The target was a xylose isomerase-like TIM barrel domain-containing protein from Streptococcaceae, possibly one domain of a longer chain. Its site combined helices and loops, with aromatic side chains set among charged ones.

Target sequence: MNNQLVANLLIFEEKWKNGERQSQLIQNALDFGFTAIEIRREYFFNLKEEIEEIKALRIKNNFELYYSIPDKIFVDGKVNPEFRNYISESKELGVSKIKCNIGDFQNFKGNMKEELSFILDNSFEVNVENDQSKENGTIAPIQTFLAKVSNEGLDIGFVYDIGNWLFVSESPETAKEELKTYTRYIHLKDVNKLSNSELTVVGIDKGQLDWRNLLKDLLKDYPLAIEYPMENNEDFNNDLETIKTYLESLS

Starting nanobody (VHH): QLQLVESGGGLVQAGGSLRLSCTASGFTYNMGWFRQGPGKEREFVASIHVPSGETYYADSVKGRFTISRDNAKNTLYLQMNSLKSEDTAVYYCATVDRFGGYRRSESDYDYWGKGTRVTVSS

This is the structural model for those sequences.
Amino acid sequence: MNNQLVANLLIFEEKWKNGERQSQLIQNALDFGFTAIEIRREYFFNLKEEIEEIKALRIKNNFELYYSIPDKIFVDGKVNPEFRNYISESKELGVSKIKCNIGDFQNFKGNMKEELSFILDNSFEVNVENDQSKENGTIAPIQTFLAKVSNEGLDIGFVYDIGNWLFVSESPETAKEELKTYTRYIHLKDVNKLSNSELTVVGIDKGQLDWRNLLKDLLKDYPLAIEYPMENNEDFNNDLETIKTYLESLS
Amino acid sequence: QLQLVESGGGLVQAGGSLRLSCTASGFTYNMGWFRQGPGKEREFVASIHVPSGETYYADSVKGRFTISRDNAKNTLYLQMNSLKSEDTAVYYCATVDRFGGYRRSESDYDYWGKGTRVTVSS
């Protein structure tokens, strides 16, 4: 298989909620055989200490590091100044990709090339993702932003999160057709509808998404991240074998 | 569903101090304080990113208010010093449990307390 399989550390959410630091979660992912790991900015208990712990772990182990940043590029029609900190962290960590959200691009009136250069003039790939909010998770605003980015020759891509569309009443199939040309990273989860009509994130094959069909002609050679909490080690190992078998069938 | 219980409101003289508390019933990514003064829209006061302790403040309260949290008690505090008459408001505790936004916007928070009234007399 040509696709990089990525462990997003949400897999270990229960361990994190019990106080385990991301350096410990990275080791868990390595023990499962992952060679690419996506850390989460919101999982830091102590930013400076944990950045040093992760850097030390990278000296001892060979793995790729992705950085999930749950913040928006545009706040109240202006470029979010917090991205100075995120870019500095990304450089220090030595990440190869960052993921964030768009935010209020609709009211942005500045020069996108000039004002985004501090985000884009770096060695790592920059992508935006659909989340579960109407602001950052609906098709039309995402398509509008990415089309403008492409038209201006800026290098921002899309992370297609397969499970978030239903939370904002969007069709995953429609989103795939509208956004596949920008997509270069995918987050994998499933979603189930409870008897009270509430949606919940579940592991693959436990929900209502035809994830195999959605990934067809979308995934290509791009990375695929697992982003749902594991039930237990045995269930997760079965999910990994299912995903690896699917990826092998594509090649 | 998360439940939020505020306390500590009251009457205080201008220049005085007051400490608000808010206890949350479950896990949270962010906690914050908002306020609504007479005839005004609700506005952001301060927030804290729960796991890291990073804090954010509205410009109108910087240097006077301090947000903090007791992790063991899952309790949020707002220490308000050098109070002014314009700080008179109902103060609301808010939180979110679905993602770790560092947000200063009312729409970034899913769960809200009932509020506690603060009156600053001149």

Numbering ran sequentially along each chain, without an antibody scheme. The target's helices supplied E13, W16, K17, R41, E42, Y43, E82 and Y86, among others, and its loops included F44, F45, P70, D71, K72 and N80. Every structure and binding outcome here was computed, and none was measured.

The first variant was R103H, in the binder's CDR3. The starting design had no reliable placement on the target, so no contacts could be assigned to R103. Predicted affinity was higher with the swap, and the variant became the incumbent. H103 made no consistent contact with the target, so the benefit may have come from removing a long, positively charged side chain near target K72.

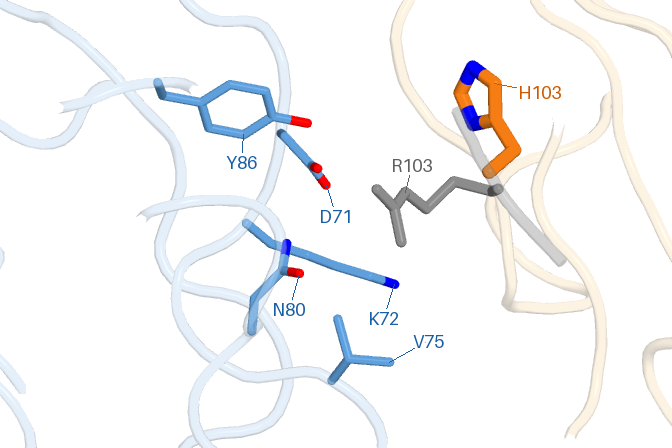
R103H near target D71, K72 and N80, with the old side chain in gray, the new one in orange and target residues in blue. In every panel, a dashed line is a polar contact in that particular model; a bond that most other predictions lack is treated as absent in the text.

Y29F, in CDR1, removed the hydroxyl from a tyrosine that hydrogen-bonded to target E13 and lay against target W16. The variant ranked about level, and the incumbent stayed. F29 kept W16 and also met target E42. Elsewhere, binder Y102 lost its packing against target D71, while binder D108 lost both a salt bridge to target K72 and an unfavorable approach to target E135. Gains and losses may have cancelled, and the hydroxyl appeared dispensable.

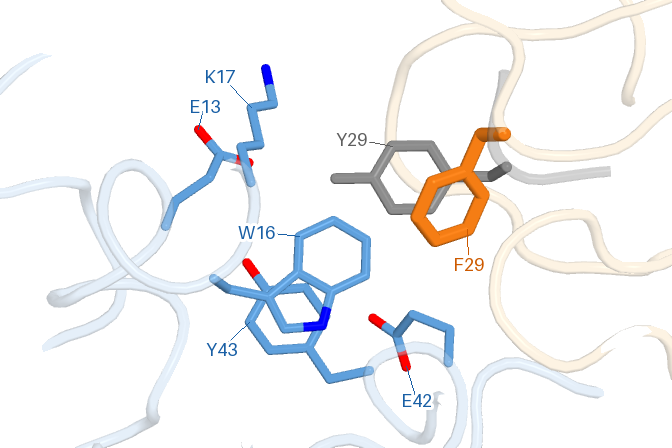
Y29F among target E13, W16, K17 and E42.

S52F put a large aromatic ring in CDR2, where the serine only grazed target F44 and F45. Computed binding went down sharply, and the swap was dropped. No dependable complex was predicted. Although two target phenylalanines might seem good partners for another ring, this position probably had room only for something small.

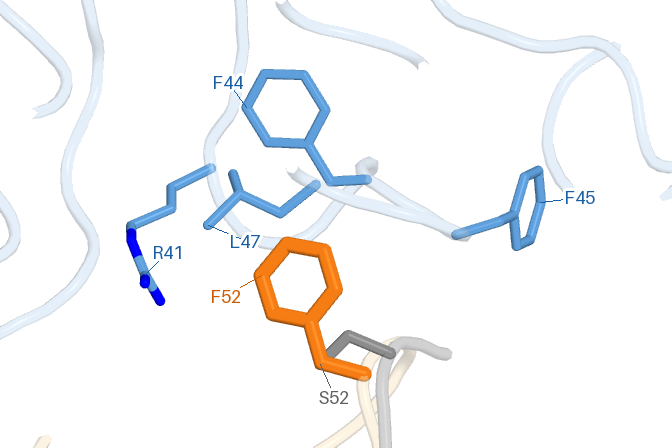
S52F beside target R41, F44, F45 and L47.

R104N replaced a CDR3 arginine that formed a salt bridge with target D71. The modelled interaction got far weaker than the incumbent's, and the binder's placement became uncertain. Asparagine, shorter and uncharged, presumably could not stand in for the ion pair with this loop aspartate.

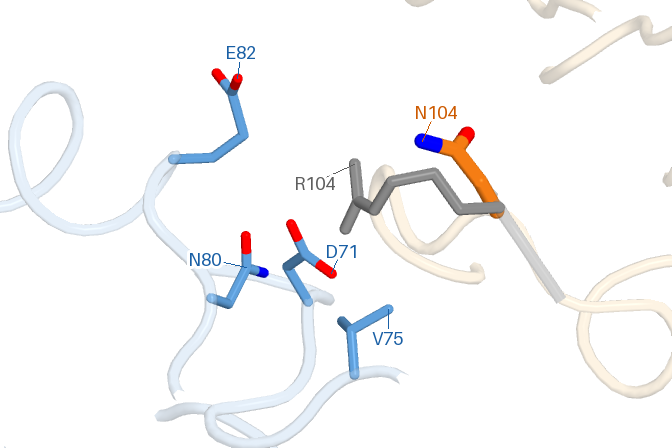
R104N, laid onto the earlier design's pose, with target D71, V75, N80 and E82.

Next came Y102V, also in CDR3. The tyrosine hydrogen-bonded to both the side chain and backbone of target R41 and packed against target R41, D71 and Y86. This variant ranked far lower and was set aside. It gave no trustworthy pose to inspect, but a short side chain branching next to the backbone may have been unable to reach the surface that tyrosine covered.

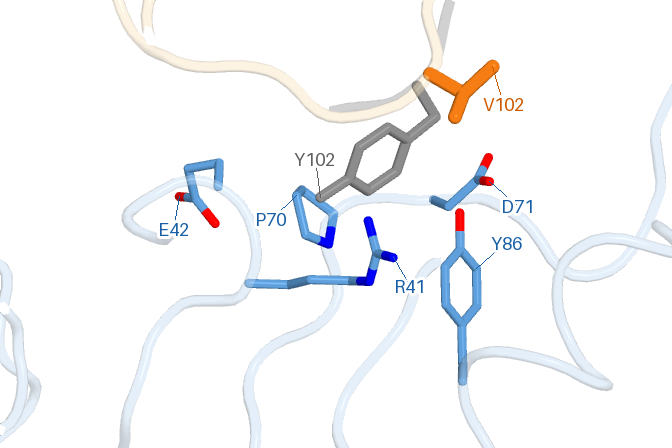
Y102V with target R41, E42, D71 and Y86.

S52K returned to the CDR2 serine that brushed target F44 and F45, this time with a flexible, positively charged side chain. Predicted affinity was much lower, and serine stayed. The complex could not be modelled with confidence. Since lysine and phenylalanine differ in chemistry but both outsize serine, crowding was the simplest shared explanation.

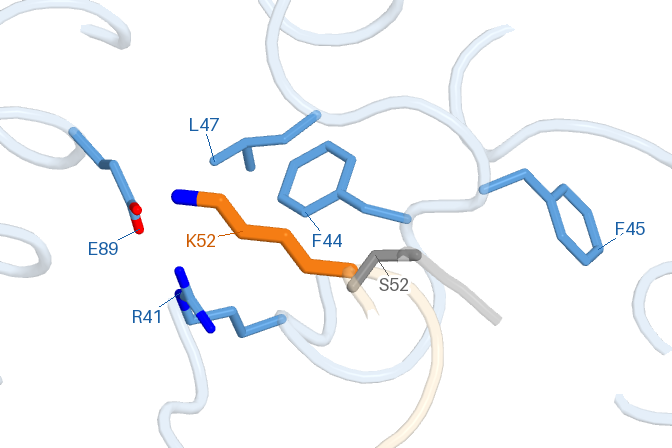
S52K near target R41, F44, F45 and E89.

F99V/H103G shrank two CDR3 side chains at once. F99 had made only glancing contact with target Q132, and H103 had no lasting partner. Computed binding went up, making this variant the incumbent. V99 sat against target W16 and E42, while G103 still had no regular contact. Binder Y102 gave up its hydrogen bond to the backbone of target R41, and binder D108 lost its salt bridge to target K72 along with its closeness to the like-charged target E135. The valine's packing could explain the gain, but so could extra loop freedom from glycine, and neither swap was tested alone.

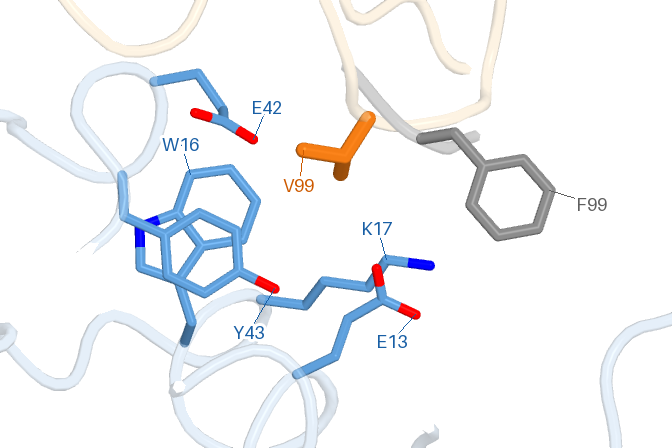
F99V, with the old binder laid onto the new pose, among target E13, W16, K17, E42 and Y43.

G101F added a ring to a CDR3 glycine that only skimmed target P70. The modelled interaction was essentially unchanged, so glycine was retained. F101 touched P70 just as lightly, suggesting that the ring was accommodated without finding a useful surface.

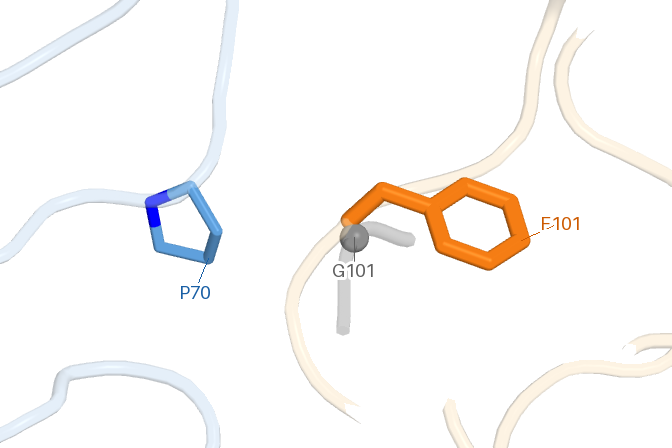
G101F next to target P70.

V99T/G101Y changed the valine resting on target W16 and E42 together with the glycine near target P70. The pair ranked alongside the incumbent and was not carried forward. T99 held on to W16 but no longer packed against E42, and Y101 made only slight contact with P70. Threonine's valine-like shape may have preserved enough of the fit, though opposing effects of the two swaps could not be excluded.

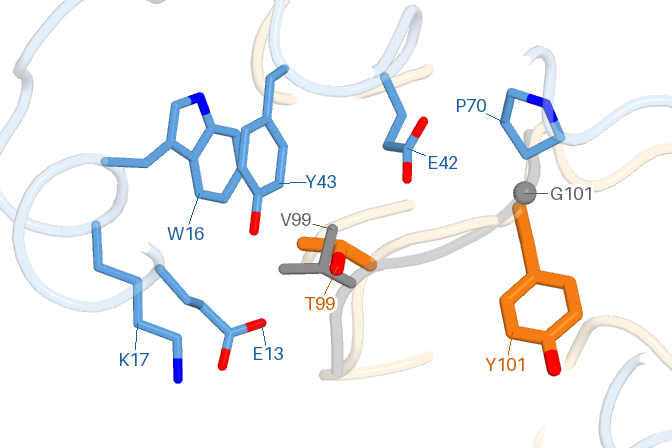
V99T/G101Y with target W16, E42, Y43 and P70.

Y102L replaced the tyrosine that, in this incumbent, hydrogen-bonded to target R41 and leaned on target P70 and D71. The modelled interaction got stronger, and the variant took over as incumbent. L102 packed against target E42 and Y86, and binder V99 gained contact with target E13. Neither the ring nor its hydrogen bond therefore seemed essential. Leucine extends one carbon farther than valine and may have filled space that valine could not, although Y102V had been tested in a different CDR3 background.

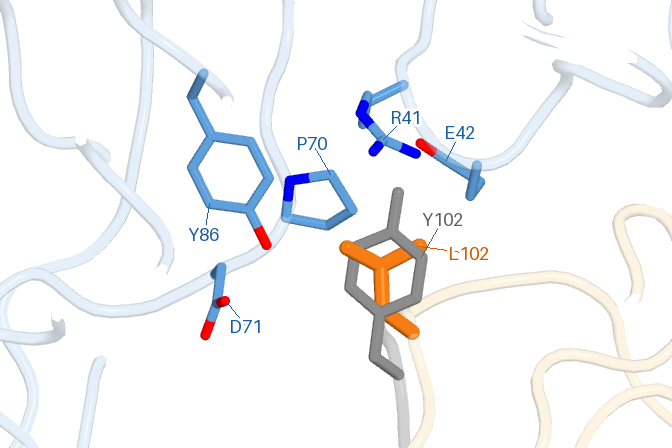
Y102L among target R41, E42, P70, D71 and Y86.

R104Y exchanged the arginine that now both paired with target D71 and hydrogen-bonded to target N80. Computed binding fell steeply, and arginine was kept. The prediction offered no convincing arrangement of the two chains. With both a small amide and a large aromatic faring badly here, a positive charge on a long side chain looked like the important feature.

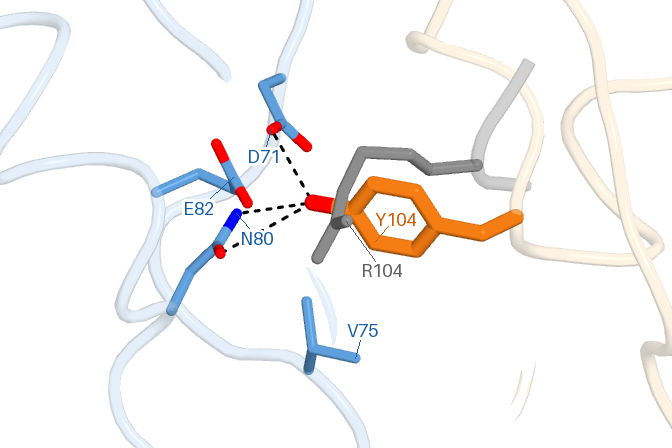
R104Y beside target D71, V75, N80 and E82.

P51I altered the CDR2 proline nestled against target W16 and F45. It ranked far below the incumbent, with no well-defined binding mode. Isoleucine is also nonpolar, so hydrophobicity alone appeared insufficient. Proline's compact ring may have suited the two aromatic side chains while also holding the loop in shape.

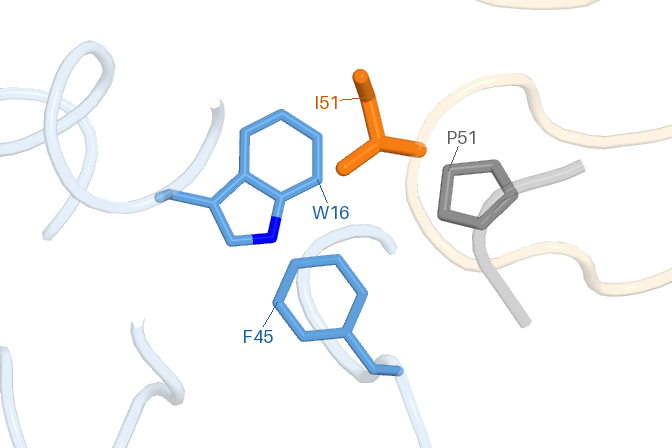
P51I with target W16 and F45.

P51I/G101M combined the same proline swap, at target W16 and F45, with methionine in place of the glycine that lightly touched target E42 and P70. Predicted affinity was again far lower, and neither swap was kept. No reliable contacts could be read. P51I alone had been enough for a loss of this kind, and methionine did not rescue it.

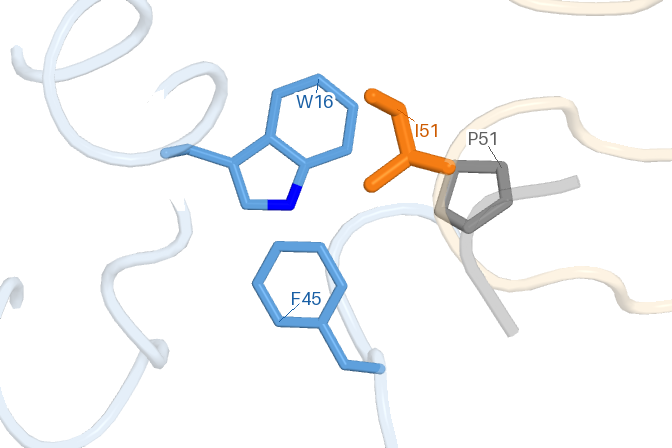
P51I in the P51I/G101M variant, with target W16 and F45.

E54Y/G101Y introduced two tyrosines, one for the CDR2 glutamate salt-bridged to target R41 and one for the glycine at the edge of target E42 and P70. The modelled interaction got much weaker, leaving the incumbent in place. The binder's position was too uncertain to interpret. Loss of the salt bridge was the likelier cause, since rings at binder position 101 had been tolerated before. Those variants preceded Y102L, however, and E54Y was never tested alone.

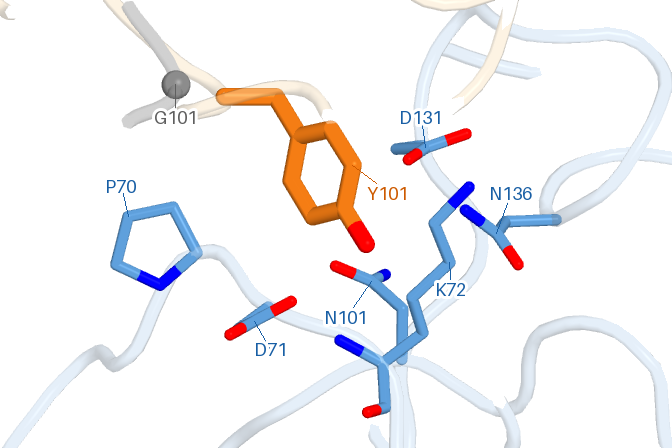
G101Y near target P70, D71, K72 and D131.

The best design overall was the incumbent established by Y102L, which differed from the start by F99V/Y102L/R103G. It ranked far higher than the starting nanobody, and its interface was predicted with moderate confidence.

Final sequence: QLQLVESGGGLVQAGGSLRLSCTASGFTYNMGWFRQGPGKEREFVASIHVPSGETYYADSVKGRFTISRDNAKNTLYLQMNSLKSEDTAVYYCATVDRVGGLGRSESDYDYWGKGTRVTVSS

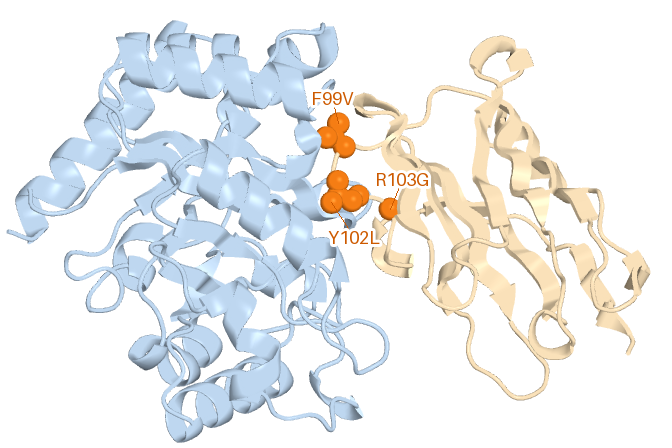
The final complex, with the target in pale blue, the binder in pale orange and the side chains that differ from the start as orange spheres.

The predictions favored a binder that gathered nonpolar side chains around target W16: an aromatic ring at binder position 29, proline at 51, which also met target F45, and a compact branched residue at 99, where valine also reached target E13, K17 and Y43. At binder position 102 they preferred leucine, packed against target E42 and Y86. Two charge pairs accompanied this packing, binder E54 with target R41 and binder R104 with target D71, the arginine also bonding to target N80. Binder H49 and S105 hydrogen-bonded to the target's E42 backbone and K72, respectively, and binder Y56 rested on target E82, though none of these three was varied.

Binder position 103 needed no side chain in the best design, and added bulk at 101 brought no evident benefit. The predictions argued against enlarging the binder's S52, trading P51 for isoleucine, shortening position 102 to valine or neutralizing R104, and, less certainly, against giving up the negative charge at E54.